The target was the ferrous iron transporter FeoA-like domain-containing protein.

Target sequence: MKTLDNCIVGQTYYVDHSKPSMEQKQLQNLGVIKGRQIMVSSFDGENAIVLLQHHRLALDKKLLSQIFVVDDLNQDYEVANLDELIPGMIGIVEGVESMGAIRRRLMDMGITRGVKIYVRKVAPLGDPIEIHLRGYALSLRKAEASQVKVRVLEEDGQEKGGE

Starting binder sequence: DDYYEVAFISSKDGILLGIREKDGKKTLYIETNKDLSKKEIKEIIRKKIKSLSKKSPTGREMIEILEDLLKALQ

Co-folded model of the target and the binder:
């Protein structure tokens, strides 16, 4: 967990809370509330432009230091292993962490960065896992799916702007 | 909801100033933790503009926002 003044400019974060202050209610009224997407779009060390849903906020560093955020909704939740997804979830491939033959096979099957994967079915023991991508279906072993890092879409197959 | 909002918050001066635009209608809103006149609020904004660097992309964007807020206050 970090404050906005320590965030990477241009990276999306999620609001966790704001520090108790005279400005806290004003920030909350503007939508600085737990779970909202927020991004520092520019920052010159003292002044920042912050994007929050439909808002463009002109804030100084002191105010940035009062807003606490997390990487995505939950670092473990936002980027997960494919085998951790349940039926109905969609993920975007961030990468394949395996080496050697497993990596080669996954990439040959089209599991590459940026590909959208829909988890259709998971057998009762968690293996195999049936997925849909690029208009076709594949079955993966749990060991293979665990090597695939995905960014989980928040709305269980429904896409929002800004992700 | 299709709306757009630009806001400036100064902790130093205890003000929040913003414009919300929805369906082509603009609404100016002001919240202060002090009893400030419109003239005093304008002066706070003008002082902030003077403090910003026009050579910085951040400073230029903030100046544009503050100038829009000043115009809306008139």
């Amino acid at each position: 967990m970090k404050t906005l003044d320590n965030c990477i400019v241009g990276q999306t974060y999620y609001v966790d809370h704001s520090k108790p202050s005279m400005e806290q209610k004003q920030l909350q009224n503007l939508g600085v509330i737990k779970g909202r997407q927020i991004m520092v779009s520019s920052f010159d060390g003292e002044n920042a432009i912050v994007l929050l849903q439909h808002h463009r906020l002109a804030l100084d560093k002191k105010l940035l230091s009062q807003i606490f955020v997390v990487d995505d909704l939950n670092q473990d939740y936002e980027v997960a292993n494919l085998d951790e997804l349940i039926p109905g979830m969609i993920g975007i491939v961030e990468g394949v962490e395996s080496m050697g033959a497993i990596r080669r096979r996954l990439m040959d099957m089209g599991i590459t960065r940026g590909v959208k994967i829909y988890v259709r079915k998971v057998a009762p023991l968690g293996d195999p896992i049936e997925i849909h991508l690029r208009g076709y279906a594949l079955s993966l072993r749990k060991a293979e799916a665990s090597q695939v890092k995905v960014r989980v879409l928040e709305e269980d197959g429904q896409e929002k702007g800004g992700e | 909801d299709d709306y757009y909002e630009v806001a400036f918050i100064s902790s130093k001066d205890g003000i929040l100033l913003g414009i919300r635009e929805k369906d082509g209608k603009k609404t100016l809103y002001i919240e202060t933790n002090k009893d400030l006149s419109k003239k005093e609020i304008k002066e706070i904004i003008r002082k902030k503009i003077k403090s910003l660097s026009k050579k910085s992309p951040t400073g230029r964007e903030m100046i544009e926002i503050l100038e829009d807020l000043l115009k809306a206050l008139q």

All structures and outcomes described here were computed, and none was measured.

The first mutant swapped binder Tyr3 to Pro, Phe8 to Asn, Leu16 to Phe and Leu36 to Phe. On the target, Tyr3 had touched His54 and His55, Phe8 had met Ala58, and Leu16 had covered Gln26 and Leu30. Predicted binding worsened. Asn8 hydrogen-bonded to the target's Ala58 backbone and the binder's first strand changed its pairing, but no single swap could be blamed.

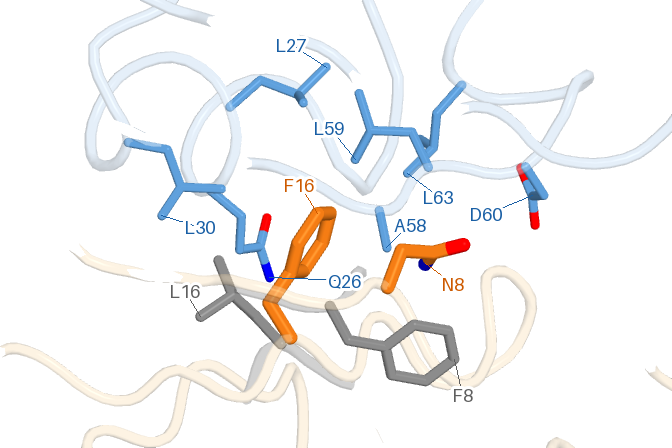
Leu16 to Phe and Phe8 to Asn (old side chains gray, new orange) beside target Gln26, Leu30, Ala58 and Leu63 (blue). These views use one predicted model apiece and draw its polar contacts as dashes; the text counts only contacts that most of the models share.

The next combined Tyr3 to Arg, Tyr4 to Phe, Glu5 to Lys and Ile65 to Glu. The first three positions had hydrogen-bonded along target His54 to Arg56. This binder was predicted to underperform the working design, still the starting sequence. Glu65 formed a salt bridge with target Arg56, but Lys5 lost its predecessor's hydrogen bonds, possibly loosening the strand.

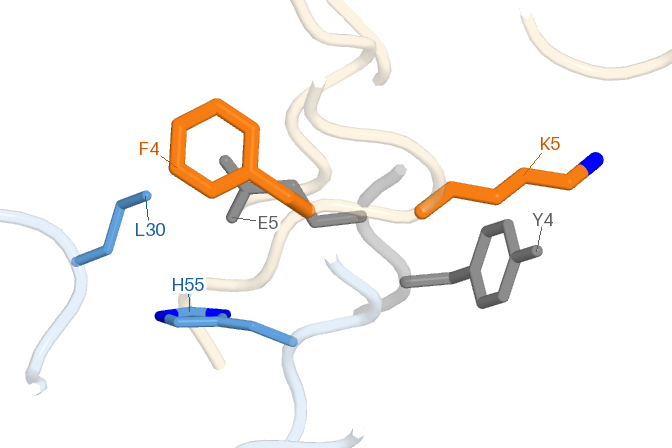
Tyr4 to Phe and Glu5 to Lys near target Leu30 and His55.

Ala7 to Glu, Ser11 to Lys, Lys48 to Leu and Thr58 to Val followed. Ala7 had paired with the target backbone, while Lys48 and Thr58 had hydrogen-bonded to target Asn47 and Ser42, respectively. The binder bearing these swaps fell far below the working design in the predictions. It could not be placed reliably on the target, leaving the cause unresolved.

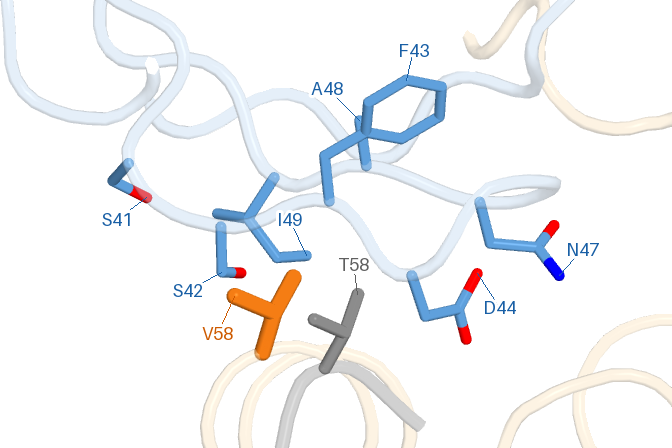
Thr58 to Val, overlaid on the earlier pose, near target Ser42, Asp44 and Asn47.

Phe8 to Asn alone removed a ring that had rested on target Ala58. Modelled binding weakened. The pose shifted, and binder Ala7 lost its contact with target Leu30 and its backbone bond to Arg56. The small polar side chain may have replaced the ring's packing poorly.

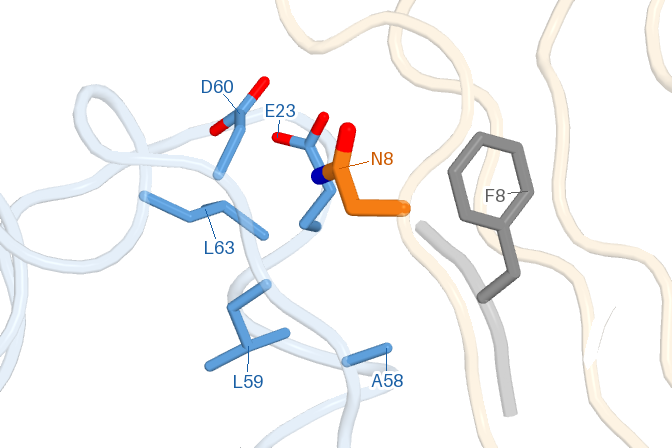
Phe8 to Asn beside target Ala58, Leu59 and Leu63.

Tyr3 to Pro alone replaced the residue lying against target His54 and His55. This binder was expected to roughly match the working design and was not kept. Pro3 only grazed target His55, suggesting that the tyrosine's contacts were dispensable.

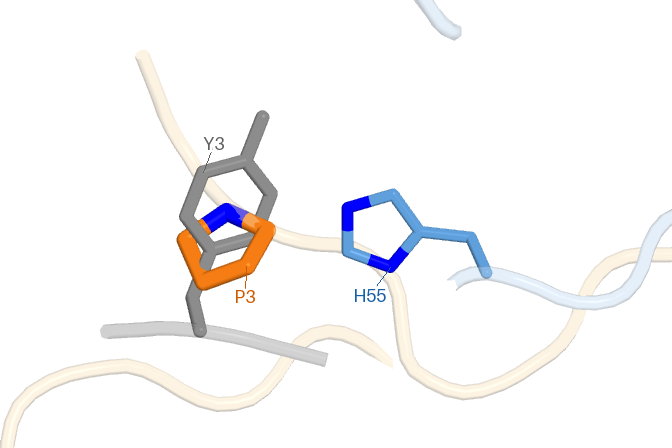
Tyr3 to Pro near target His55.

Another mutant carried Ile9 to Val, Leu16 to Asn, Lys48 to Arg and Glu61 to Met. Ile9 and Leu16 had shared target Leu30, Lys48 had bonded to target Asn47, and Glu61 had paired with target Arg56. It underperformed the working design in the predictions. All those contacts disappeared, so reduced hydrophobic cover and the missing salt bridge were both plausible causes.

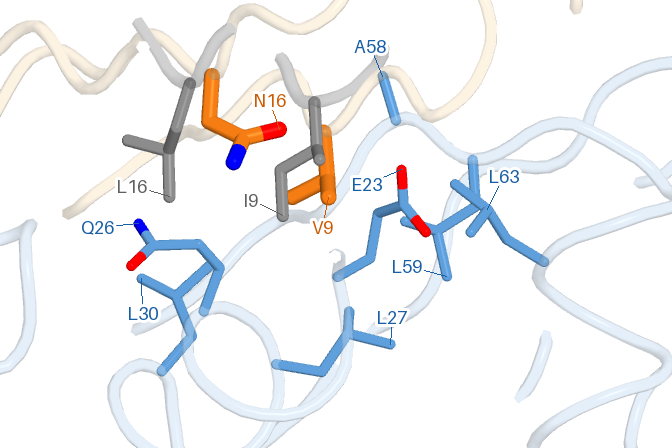
Ile9 to Val and Leu16 to Asn near target Gln26, Leu27 and Leu30.

Next came Ala7 to Val, Gly14 to Pro, Leu16 to Phe and Met62 to Ile. Ala7 and Leu16 had touched target Leu30, Met62 had met target Asn47, Ile49 and Ala58, and Gly14 had no stable partner. Predicted binding improved, and this became the working design. Pro14 reached target Met22 and Glu23, Phe16 added target Leu27 and Leu63, and Ile62 kept the methionine's partners. The backbone bond to target Arg56 passed from binder Glu5 to Tyr4. Broader nonpolar packing probably helped, although no swap was isolated and Phe16 had also appeared in a losing mutant.

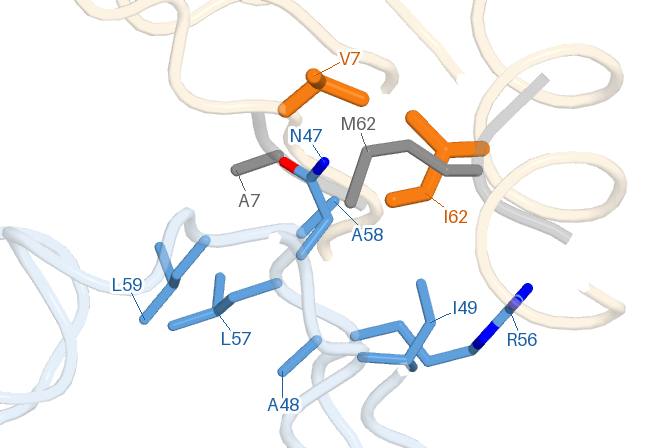
Met62 to Ile and Ala7 to Val beside target Asn47, Ile49 and Ala58.

Gly59 to Tyr put a ring at a helix position that had only brushed target Asp44. The binder with this swap was predicted to trail the working design by a wide margin. Tyr59 met target Asp44, Asn47 and Ile49, but the pose moved and binder Ser56 and Thr58 lost their packing against that aspartate. The site probably lacked room for a ring.

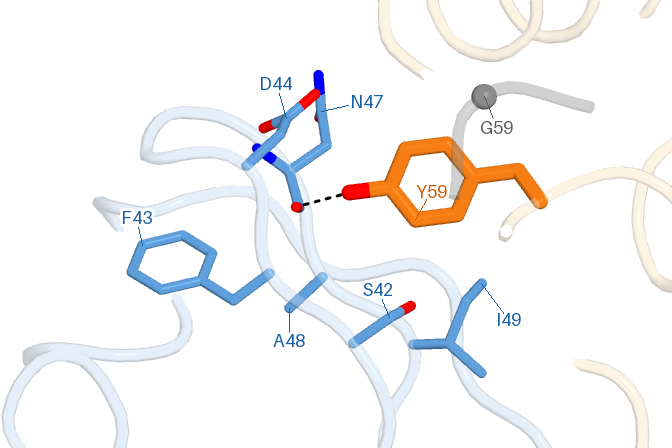
Gly59 to Tyr beside target Asp44, Asn47 and Ile49.

Ser56 to Lys altered a loop residue hydrogen-bonded to target Asp44. The modelled binder performed like the working design, which was retained. Lys56 lay against the aspartate without that bond, and its positive charge may have compensated.

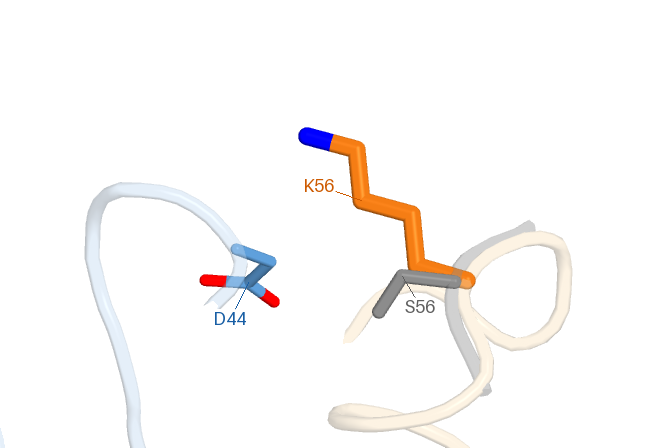
Ser56 to Lys beside target Asp44.

Ile65 to Glu, now alone, changed a helix residue in light contact with target Ile49 and Arg56. Computed binding worsened sharply. Glu65 again formed a salt bridge with target Arg56, but the pose shifted and the first strand lost contacts with target His55 and Arg56. The new charge pair apparently could not replace the isoleucine's nonpolar support.

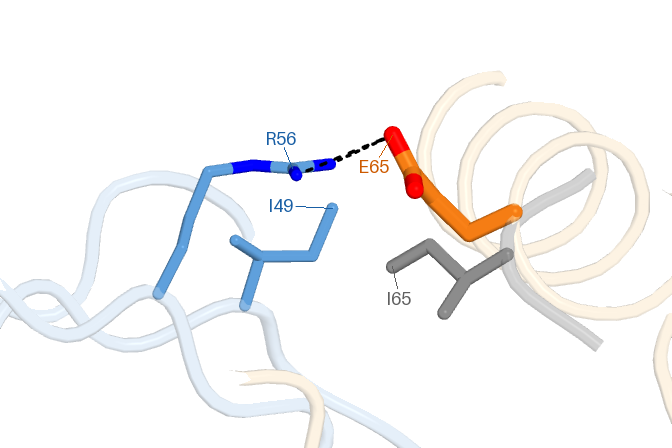
Ile65 to Glu near target Ile49 and Arg56.

Pro14 to Leu changed the second-strand residue resting on target Met22 and Glu23. This binder was predicted to outbind the working design and replaced it. Leu14 kept both partners, while binder Ser11 gained a hydrogen bond to target Glu23 and binder Asp2 a backbone bond to target His54. The longer, more flexible leucine may have let the binder settle more closely.

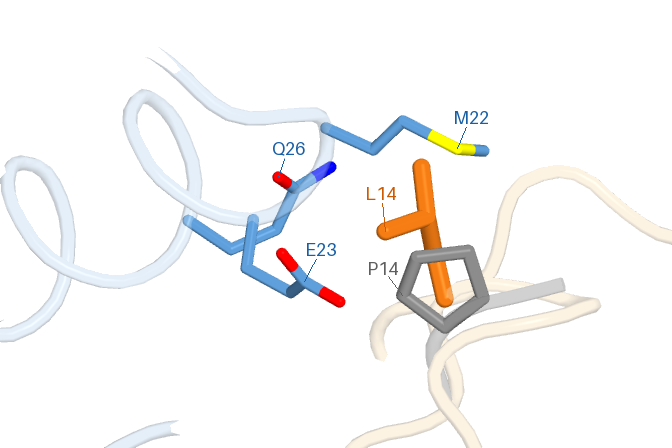
Pro14 to Leu beside target Met22, Glu23 and Gln26.

Tyr3 to Arg, Phe8 to Trp, Phe16 to Trp and Ile62 to Thr came together. Both phenylalanines had touched target Leu63, and Ile62 had spanned target Asn47, Ile49 and Ala58. The binder bearing them underperformed the working design in the predictions. Trp16 hydrogen-bonded to target Gln26, but Thr62 kept only Ala58 of those partners, and Arg3 approached target Arg56. Lost packing and charge repulsion may have outweighed the gain.

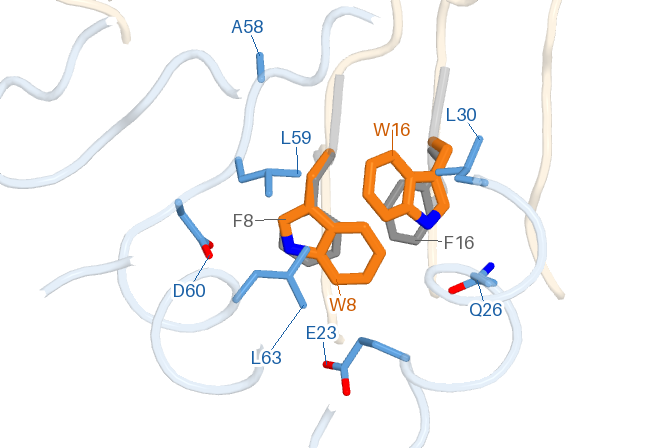
Phe16 to Trp and Phe8 to Trp near target Gln26, Leu59 and Leu63.

A further mutant swapped Asp2 to His, Val7 to Thr, Phe8 to Gly and Glu31 to Phe. Phe8 had covered target Glu23, Leu59, Asp60 and Leu63, and Asp2 had bonded to target His54. Predicted binding fell steeply. His2 had no lasting contact, and Gly8 kept only its backbone bond to target Ala58. Loss of the ring was a likely contributor, though it was not isolated.

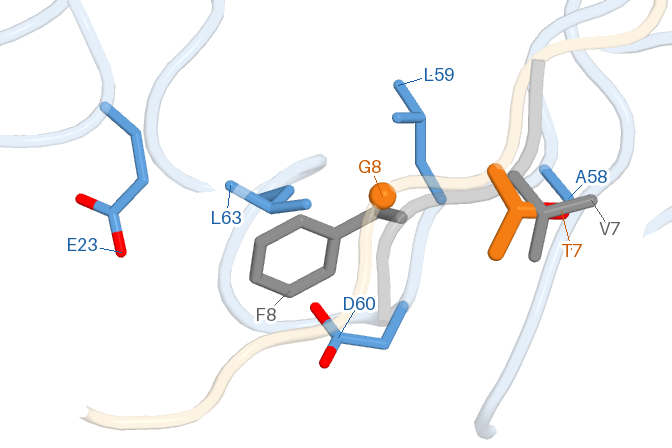
Phe8 to Gly and Val7 to Thr near target Ala58, Leu59 and Leu63.

Glu31 to Ser shortened a side chain lying against target Gln26. The binder with Ser31 was computed to be about level with the working design and was not adopted. Serine hydrogen-bonded to that glutamine, suggesting that extra polar bonds there added little.

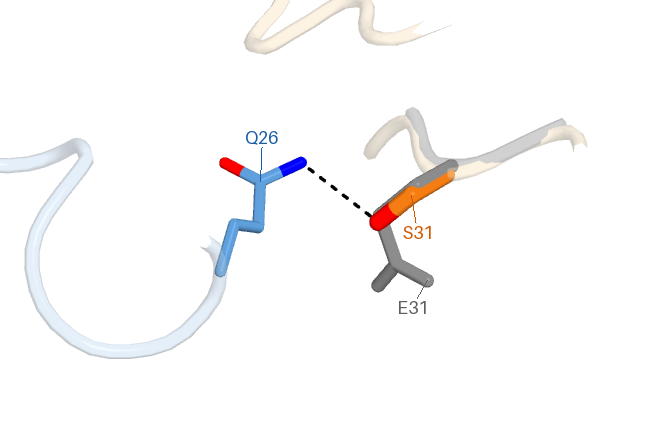
Glu31 to Ser beside target Gln26.

Val7 to Leu was then combined with Lys12 to Ile, Tyr29 to Arg and Lys48 to Ala. Val7 had sat on target Ala58 and Tyr29 on target Leu30, while both lysines made only marginal contact. This binder was predicted to perform far below the working design. Leu7 paired with the target backbone, but Arg29 scarcely reached the leucine, and binder Asp2 and Ser11 lost their hydrogen bonds. Uncovering target Leu30 or displacing the strand could have been responsible.

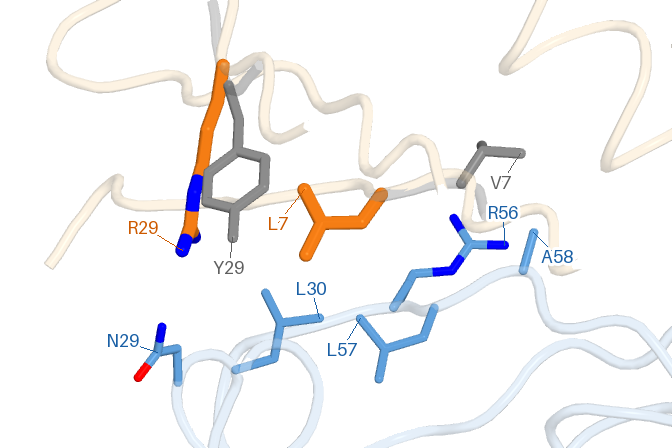
Val7 to Leu and Tyr29 to Arg near target Leu30, Leu57 and Ala58.

Asp2 to Lys reversed the charge of a residue whose backbone had bonded to target His54. Modelled binding declined. Lys2 found no stable partner, and binder Tyr3 and Tyr4 lost contacts with target His54 and His55. The acidic residue may have helped seat this end of the strand.

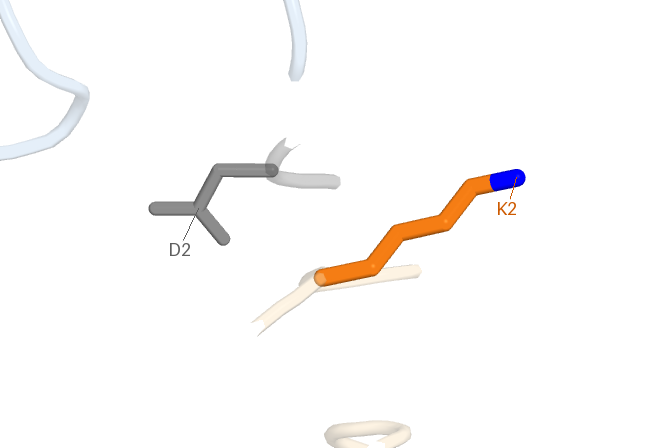
Asp2 to Lys, with no target residue close enough to be drawn.

Another mutant joined Phe8 to Tyr, Glu31 to Lys, Ser56 to Asp and Ile65 to Ala. Phe8 had touched target Glu23 and Leu63, Ser56 had bonded to target Asp44, and Ile65 had grazed target Ile49. The binder was expected to underperform the working design heavily. Tyr8 gained a hydrogen bond to target Glu23, but Asp56 put a negative charge beside target Asp44. That repulsion and the loss of bulk at binder position 65 were plausible causes.

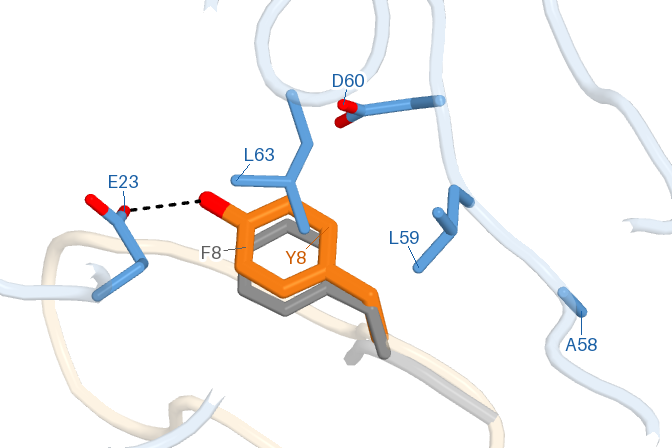
Phe8 to Tyr beside target Glu23, Leu59, Asp60 and Leu63.

The best design overall carried Ala7 to Val, Gly14 to Leu (by way of Pro), Leu16 to Phe and Met62 to Ile. It was predicted to bind far better than the start, with a confidently modelled interface.

Final binder sequence: DDYYEVVFISSKDLIFLGIREKDGKKTLYIETNKDLSKKEIKEIIRKKIKSLSKKSPTGREIIEILEDLLKALQ

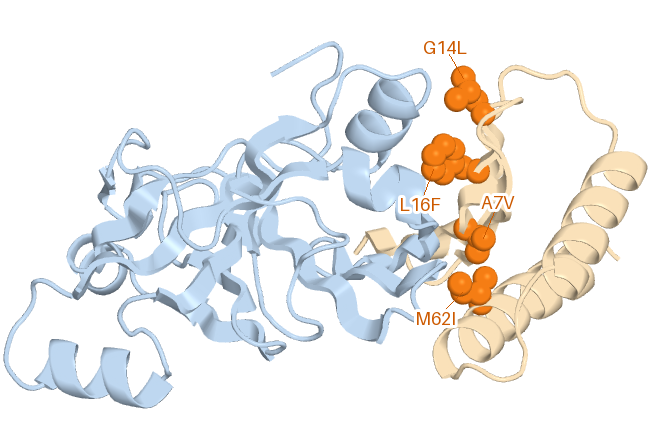
The final complex, with the target pale blue, the binder pale orange and the side chains that differ from the start as orange spheres.

Overall, the predictions favored a binder strand pairing with the backbone of target Arg56 and Ala58 through Tyr4, Val6 and Phe8. They favored aromatic binder residues at 8, 16 and 29 over the patch formed by target Leu27, Leu30, Leu59 and Leu63, and leucine at 14 against target Met22 and Glu23. On the binder helix, the preferred design set the Thr58 hydroxyl at target Ser42, acidic Glu61 at target Arg56 and nonpolar Ile62 at target Ile49, although their separate contributions were untested.

Binder positions 3, 31 and 56 tolerated Pro, Ser and Lys, respectively. Single swaps argued against Lys at 2, Asn at 8, a bulky ring at 59 and Glu at 65, while combined swaps cautioned against like charges near target Asp44 and Arg56. Added contacts did not improve predicted binding when they came with a shifted pose that gave up existing ones.